The target is a DUF2325 domain-containing protein from Novimethylophilus: MTAALIVGGDYVTAIKQTLHSFGIDQITHWGGRKPGDARQAIPRDTGVVVMMTDWVNHSVAGKVKRTAERQGVRVVYVRGNGGNLSAALARLAEDKRLVA

The starting design is a helical minibinder of 93 residues: MSEEKWQVIMSAAFDAQEIFEEYPPDKAAEKAGEILDELSERYPDEDVVEVFKDVFNSDEDKKEIYISILKLAIDKNPKAKRIIEKIIEALEN

Folding the sequences together gives this model.
């Protein structure tokens, strides 16, 4: 079972619905606006980090990106209202790293 | 711009921003120049500039520092001069 971490954003209901449509039911959401928010380890069963680029502090984003890379977790960047998320997830699903 | 291209360039822009914050200016300039040289070989300048502008402009209080390091990077990596100058111009406008 694949889990996701959403970093940033206030309107994550639509993001969660998109993740659910790809079979991702375990979703954690970090606010991404305070420097201390990025000091936590990414949950162990996380298969993808969804970075809300318009709604995240850049220092937080950089730290989360580095942590994800160390843990081998894929990062997907979302622009605007998340309209590109389905396309980004479909591409990852084709690589079969997101859906086992 | 394609989604795959945007994802790659966006990731590189965050790498450059972290480099500017983690390394002394001389080393940061060297590393950023290498990143931009590689991107300019793979992608059109306008696509790289668009993404780097968006990422660097969102941190307004550090923008002048980023510009100063980019100017130093021109000296460190002449092959990246063209793309670096275009990014500086975009940030100054």
């Amino acid at each position: 079972m694949t889990a996701a971490l959403i970093v940033g954003g206030d309107y994550v209901t639509a993001i969660k619905q998109t993740l659910h449509s790809f079979g991702i039911d375990q979703i954690t959401h970090w606010g991404g606006r305070k420097p201390g928010d990025a000091r936590q380890a990414i949950p162990r069963d996380t298969g993808v980090v969804v970075m809300m680029t318009d709604w995240v502090n850049h220092s937080v984003a950089g730290k989360v990106k580095r942590t994800a890379e160390r843990q081998g977790v894929r990062v997907v960047y979302v622009r605007g209202n998340g309209g590109n998320l389905s396309a980004a997830l479909a591409r990852l699903a084709e690589d079969k790293r997101l859906v086992a | 711009m394609s989604e795959e291209k945007w994802q790659v360039i966006m990731s590189a822009a965050f790498d450059a921003q972290e480099i500017f914050e983690e390394y002394p200016p001389d080393k940061a300039a060297e590393k950023a120049g290498e990143i931009l040289d590689e991107l300019s070989e793979r992608y059109p300048d306008e696509d790289v500039v668009e993404v780097f502008k968006d990422v660097f402009n969102s941190d307004e209080d550090k923008k002048e520092i980023y510009i100063s390091i980019l100017k130093l990077a021109i000296d460190k990596n002449p092959k990246a001069k063209r793309i670096i100058e275009k990014i500086i111009e975009a940030l100054e406008n």

The site spans a target strand carrying Y77, a helix bearing H58, K65 and R66, and nearby residues including T53, R79 and N84. Binder helix 1 lies across it. At one end, binder E3 forms a salt bridge with target R79. In the middle, binder W6, Q7, M10, S11 and F14 gather around target Y77. Farther along, binder D15 and E18 pair with target K65 and R66, while binder Q17 and, from helix 3, S58 hydrogen-bond to target H58.

Every structure and outcome here comes from computational prediction, with nothing measured at the bench. Each mutant is built on and compared with the best design so far, called the template.

## Mutant 1: V55W/S58L

V55W/S58L is predicted to improve binding. On binder helix 3, valine only grazes target H58, whereas tryptophan covers target T53, V56 and H58 and makes a backbone hydrogen bond to that histidine. Leucine trades serine's hydrogen bond to H58 for packing. The added burial probably outweighs the lost polar contacts, though neither mutation is tested alone. Both enter the template.

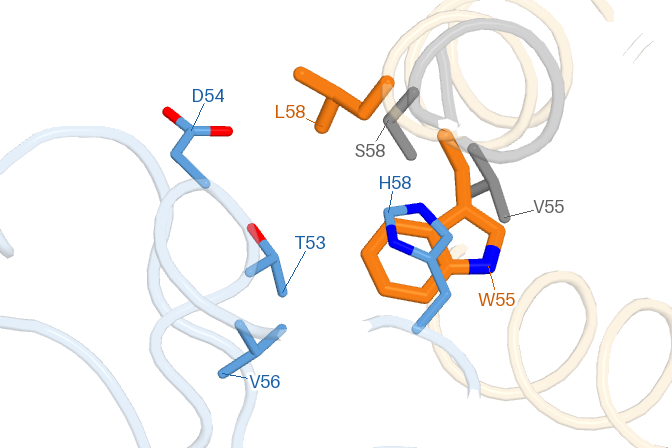
V55W/S58L beside target T53, D54, V56 and H58, with old side chains gray, new ones orange and target residues blue. The close-ups each come from a single predicted structure, whose polar contacts are dashed; the text goes by what most predictions agree on, which may be fewer bonds.

## Mutant 2: W6Y/F14W

W6Y/F14W is expected to hurt badly. Tyrosine keeps the contacts with target Y77 and R79. The new tryptophan retains phenylalanine's partners and reaches target V56, but binder W55 loses V56, and binder E21 stops packing against target S59. The larger ring at 14 may crowd its neighbors.

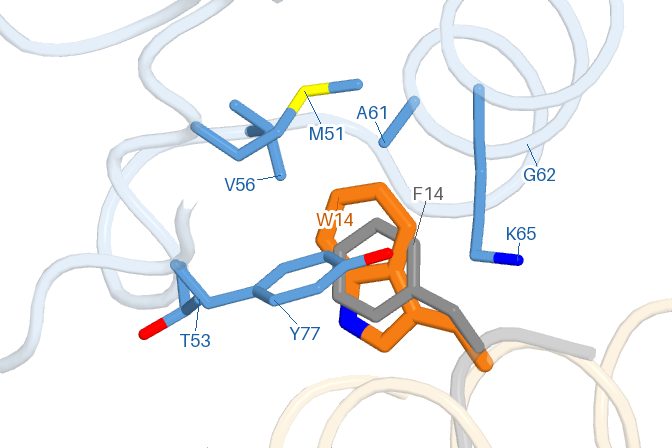
F14W among target M51, T53, V56, A61, K65 and Y77.

## Mutant 3: S11F/E18Q

For S11F/E18Q, the predicted effect is strongly negative. In the template, binder S11 sits against target Y77 and binder E18 pairs with target R66. The mutant cannot be placed reliably, so its contacts are unknown. A phenyl ring may not fit where serine does, and glutamine cannot form a salt bridge.

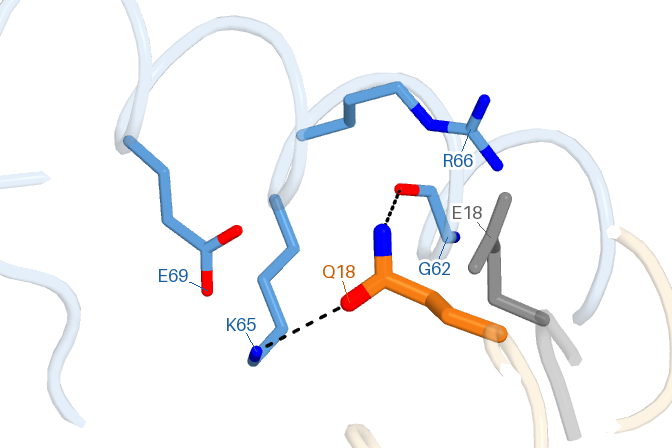
E18Q near target G62, K65, R66 and E69.

## Mutant 4: W6Y/E18R

W6Y/E18R leaves predicted binding about the same, and the template stands. Tyrosine again rests on target Y77 and R79. Arginine gives up the salt bridge to target R66 and lies against it despite their like charges. That bridge therefore looks dispensable, which shifts suspicion for the two preceding results toward F14W and S11F.

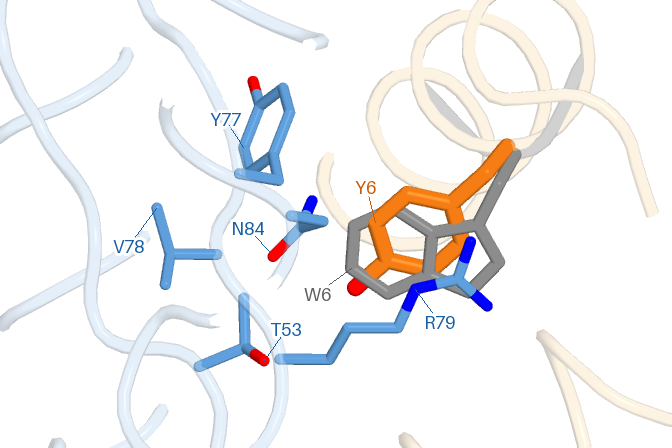
W6Y beside target T53, Y77, V78, R79 and N84.

## Mutant 5: E21A/L58K

E21A/L58K is expected to make little difference. Alanine gives up the hydrogen bond and packing with target S59, while lysine stays against target H58 and adds a salt bridge to target D54. Gain and loss may cancel, or both may be small. Neither mutation is kept.

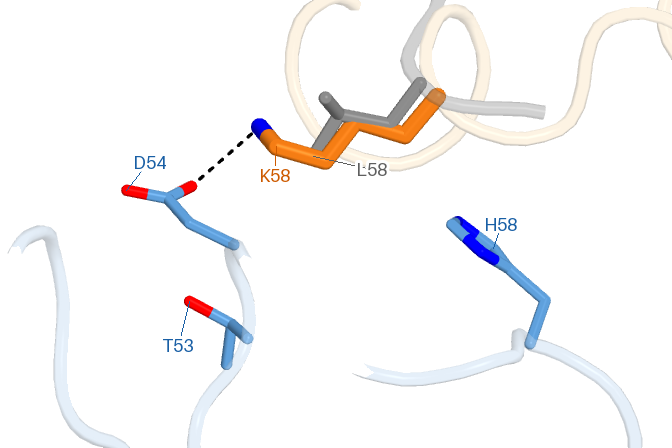
L58K beside target T53, D54 and H58.

## Mutant 6: E3D/Q7N

E3D/Q7N is predicted to impair binding severely. Binder E3 normally reaches target R79 and N84, and binder Q7 hydrogen-bonds to the backbone of target Y77. Each mutation preserves the functional group but removes one methylene. With no trustworthy model of this complex, lost reach is only an inference, although polar contacts are sensitive to such small changes in distance.

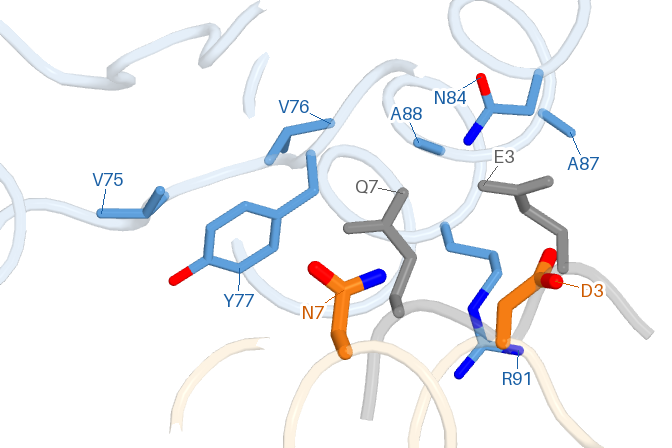
E3D/Q7N near target V75, V76, Y77, N84, A87 and A88.

## Mutant 7: Q17T/E18Y

Q17T/E18Y is expected to enhance affinity. Threonine has less contact with target H58 than glutamine does. Tyrosine replaces the salt bridge to target R66 with packing against both G62 and R66. Glycine leaves an open patch on a helix, and an aromatic ring plausibly covers it well. The pair joins the template.

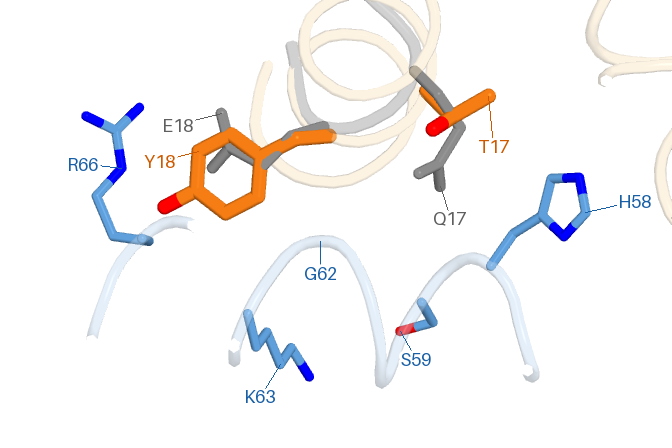
Q17T/E18Y along target H58, S59, G62, K63 and R66.

## Mutant 8: E4D/E89K

The predicted effect of E4D/E89K is neutral. Aspartate adds a salt bridge to target R91, while position 89 on binder helix 5 has no lasting target contact in either form. A peripheral ion pair may gain little because water competes for both charges. The template is unchanged.

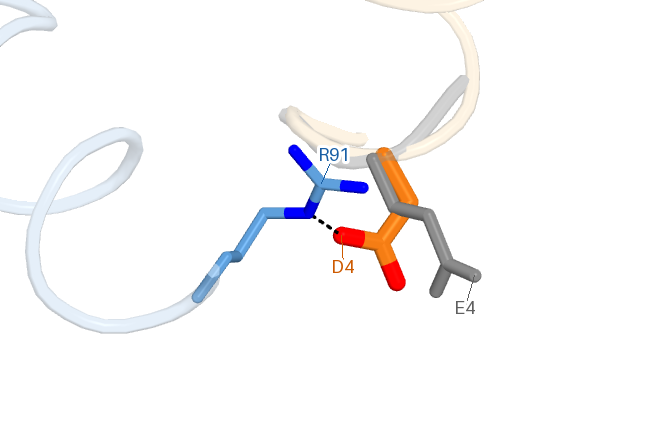
E4D beside target R91.

## Mutant 9: K5T/D59E

K5T/D59E is expected to reduce affinity. Binder position 5 has no stable target partner before or after. In a binder loop, the longer E59 adds a hydrogen bond to target H58, and binder K62 gains one to target S59. However, binder Y18 leaves target G62, a loss that may count for more than the new bonds.

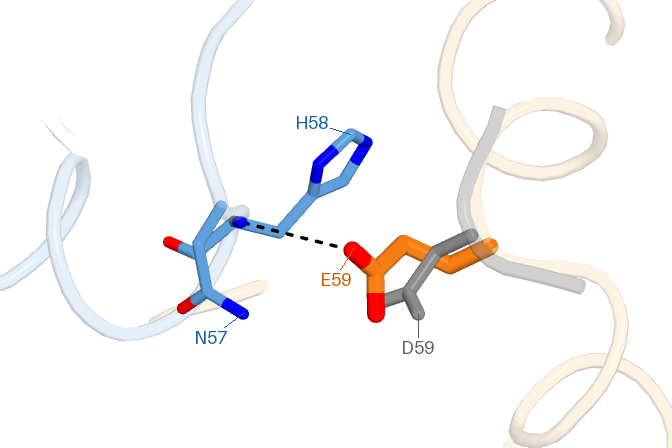
D59E beside target N57 and H58.

## Mutant 10: M10R/E21I

M10R/E21I has a large negative predicted effect. Arginine occupies methionine's place against target T53 and Y77, probably burying a charge without a partner. Isoleucine still touches target S59 but loses glutamate's hydrogen bond, and binder S11 loses its backbone hydrogen bond to target K65. Either mutation could contribute.

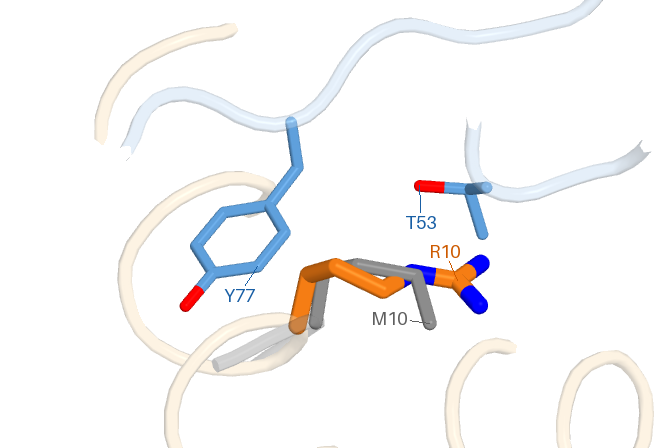
M10R against target T53 and Y77.

## Mutant 11: E3L/S11Y

E3L/S11Y is expected to reduce affinity sharply. No dependable binding arrangement emerges. Leucine cannot reproduce binder E3's polar contacts with target R79 and N84, and tyrosine puts a bulky ring where binder S11 fits against target K65 and Y77. Both are plausible causes.

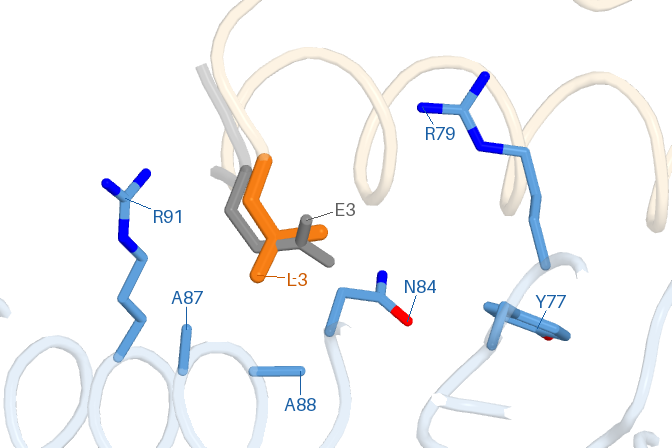
E3L near target Y77, R79, N84, A87, A88 and R91.

## Mutant 12: E3M/L58M

E3M/L58M is predicted to impair binding greatly. Binder M3 lies against target N84 and A88, without the salt bridge to R79 or the hydrogen bond to N84. Binder position 58 only brushes the target as either leucine or methionine. Losing glutamate is thus the likelier cause, and a new salt bridge from binder E22 to target K63 does not compensate.

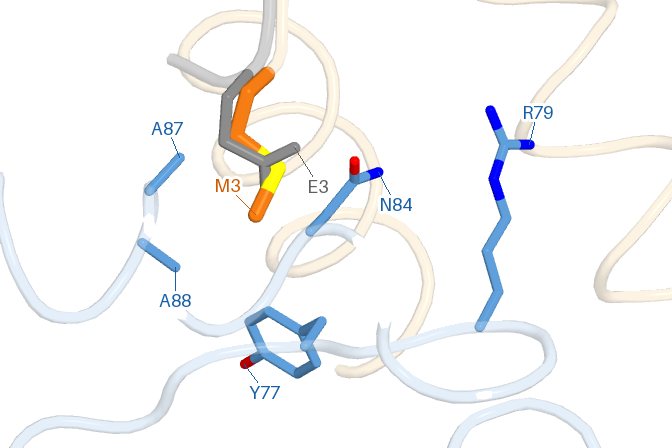
E3M beside target Y77, R79, N84, A87 and A88.

## Mutant 13: E21I/Y66R

E21I/Y66R is expected to hurt. Isoleucine again removes the hydrogen bond to target S59, while position 66 on binder helix 4 stays at the fringe of target H58. Binder W55 also loses its packing with target V56 and its backbone bond to H58. Since mutant 5 tolerates losing the S59 bond, that loss alone seems an incomplete explanation.

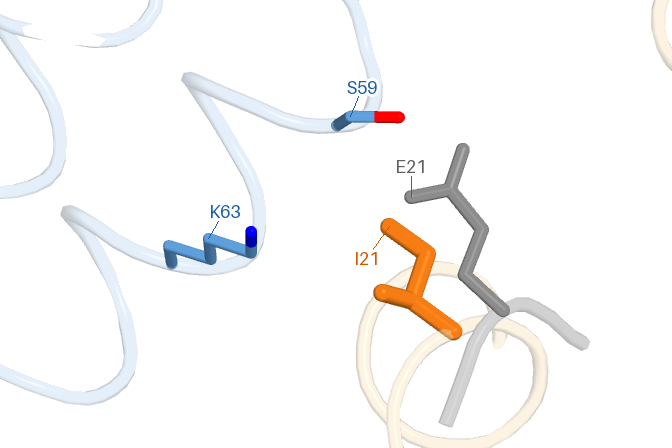
E21I near target S59 and K63.

## Mutant 14: E3Y/L58F

With E3Y/L58F, the predicted effect is negative. Tyrosine finds a hydrogen bond to the backbone of target Y77 but forfeits glutamate's polar links to R79 and N84. Phenylalanine settles against target H58 as binder D59 loses contact with it. Once more, the new contacts apparently fail to replace those of binder E3.

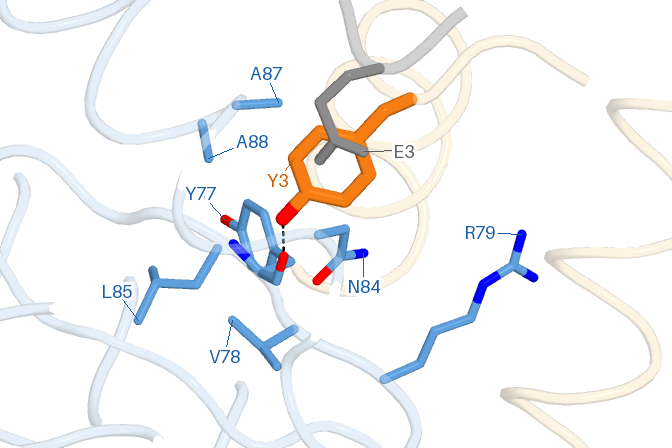
E3Y among target Y77, V78, R79, N84 and A88.

## Mutant 15: F14Q/Y18H

F14Q/Y18H is predicted to leave affinity essentially unchanged. Glutamine sheds most of phenylalanine's packing but keeps target Y77 and hydrogen-bonds to target T53. Histidine retains target G62 and loses R66. Binder W55 now reaches target A61, and binder L58 reaches T53, perhaps compensating. The template stays, but its ring at 14 looks optional.

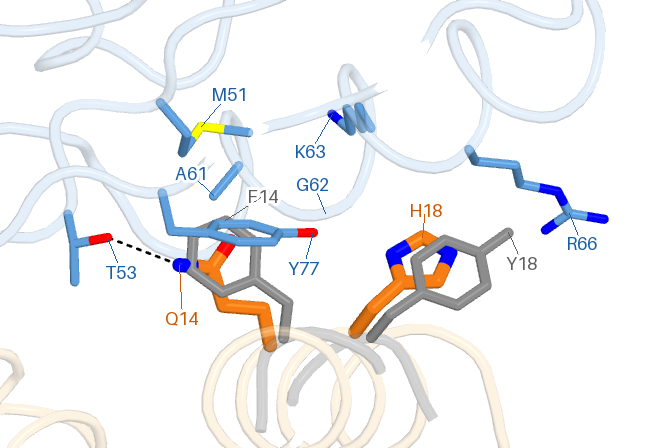
F14Q/Y18H with target M51, T53, A61, G62, R66 and Y77.

## Mutant 16: F14V/E21D

F14V/E21D is expected to help. Valine keeps target A61, K65 and Y77 while releasing M51 and T53, and binder W55 gains contact with A61. Aspartate loses the hydrogen bond to target S59 and scarcely reaches it. A smaller residue at 14 may let the tryptophan settle better, although the two mutations cannot be separated. Both are carried forward.

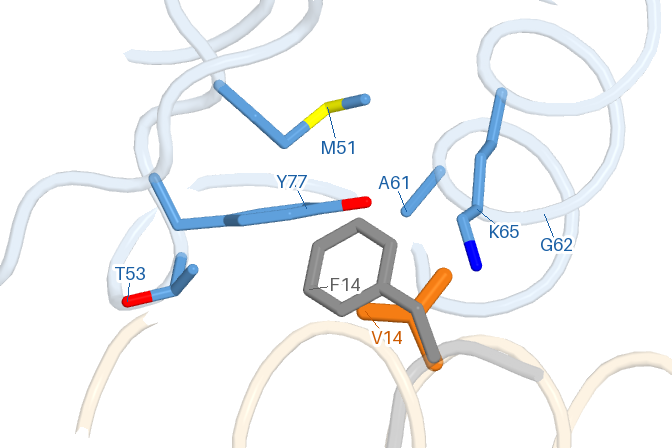
F14V among target M51, T53, A61, G62, K65 and Y77.

## Mutant 17: E4D/E38K

E4D/E38K has no appreciable predicted effect. Binder E4 has no persistent partner in this template, and aspartate again forms a salt bridge with target R91. Position 38 on binder helix 2 stays out of the interface. The extra ion pair again seems to offer little, and neither mutation is retained.

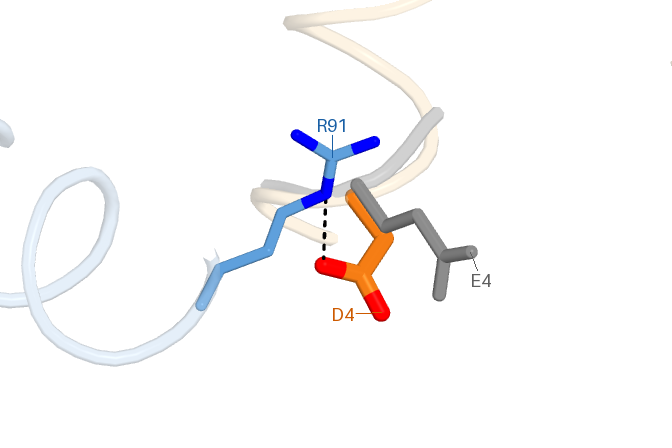
E4D next to target R91.

## What this target wants

The best design is mutant 16, which carries F14V/Q17T/E18Y/E21D/V55W/S58L. Its interface is modelled with confidence, and it is predicted to bind far better than the start: MSEEKWQVIMSAAVDATYIFDEYPPDKAAEKAGEILDELSERYPDEDVVEVFKDWFNLDEDKKEIYISILKLAIDKNPKAKRIIEKIIEALEN

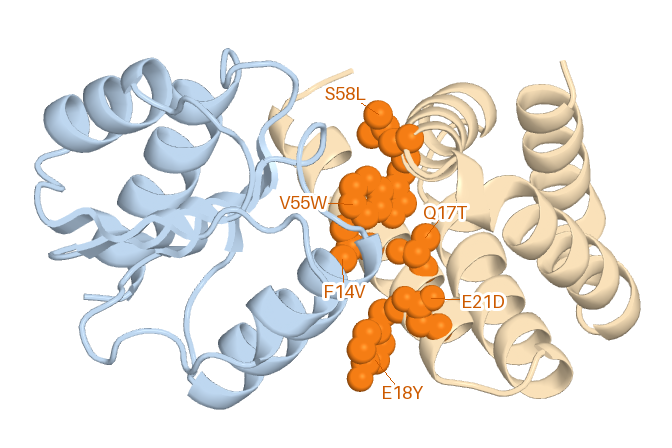
The final complex, with the target pale blue, the binder pale orange and side chains that differ from the start as orange spheres.

The predictions favor a binder helix that encloses target Y77 and holds polar contacts on either side. That means glutamate at 3 for target R79 and N84, an aromatic residue at 6, glutamine at 7 for the strand backbone, and uncharged methionine at 10. A small serine at 11 engages target K65, as does binder D15, which is never varied.

Toward the target helix, they favor compact valine at 14, tyrosine at 18 over target G62 and R66, and tryptophan at 55 across target T53, V56, H58 and A61. Each arrives with a companion mutation, so its individual contribution is inferred.

The predictions argue against replacing binder E3, shortening Q7, charging position 10, putting large rings at 11, enlarging 14, or placing isoleucine at 21, although all of these are tested only in pairs. Mutants that add salt bridges to target D54 or R91 show no predicted gain, so broader packing around the existing polar contacts looks the better route.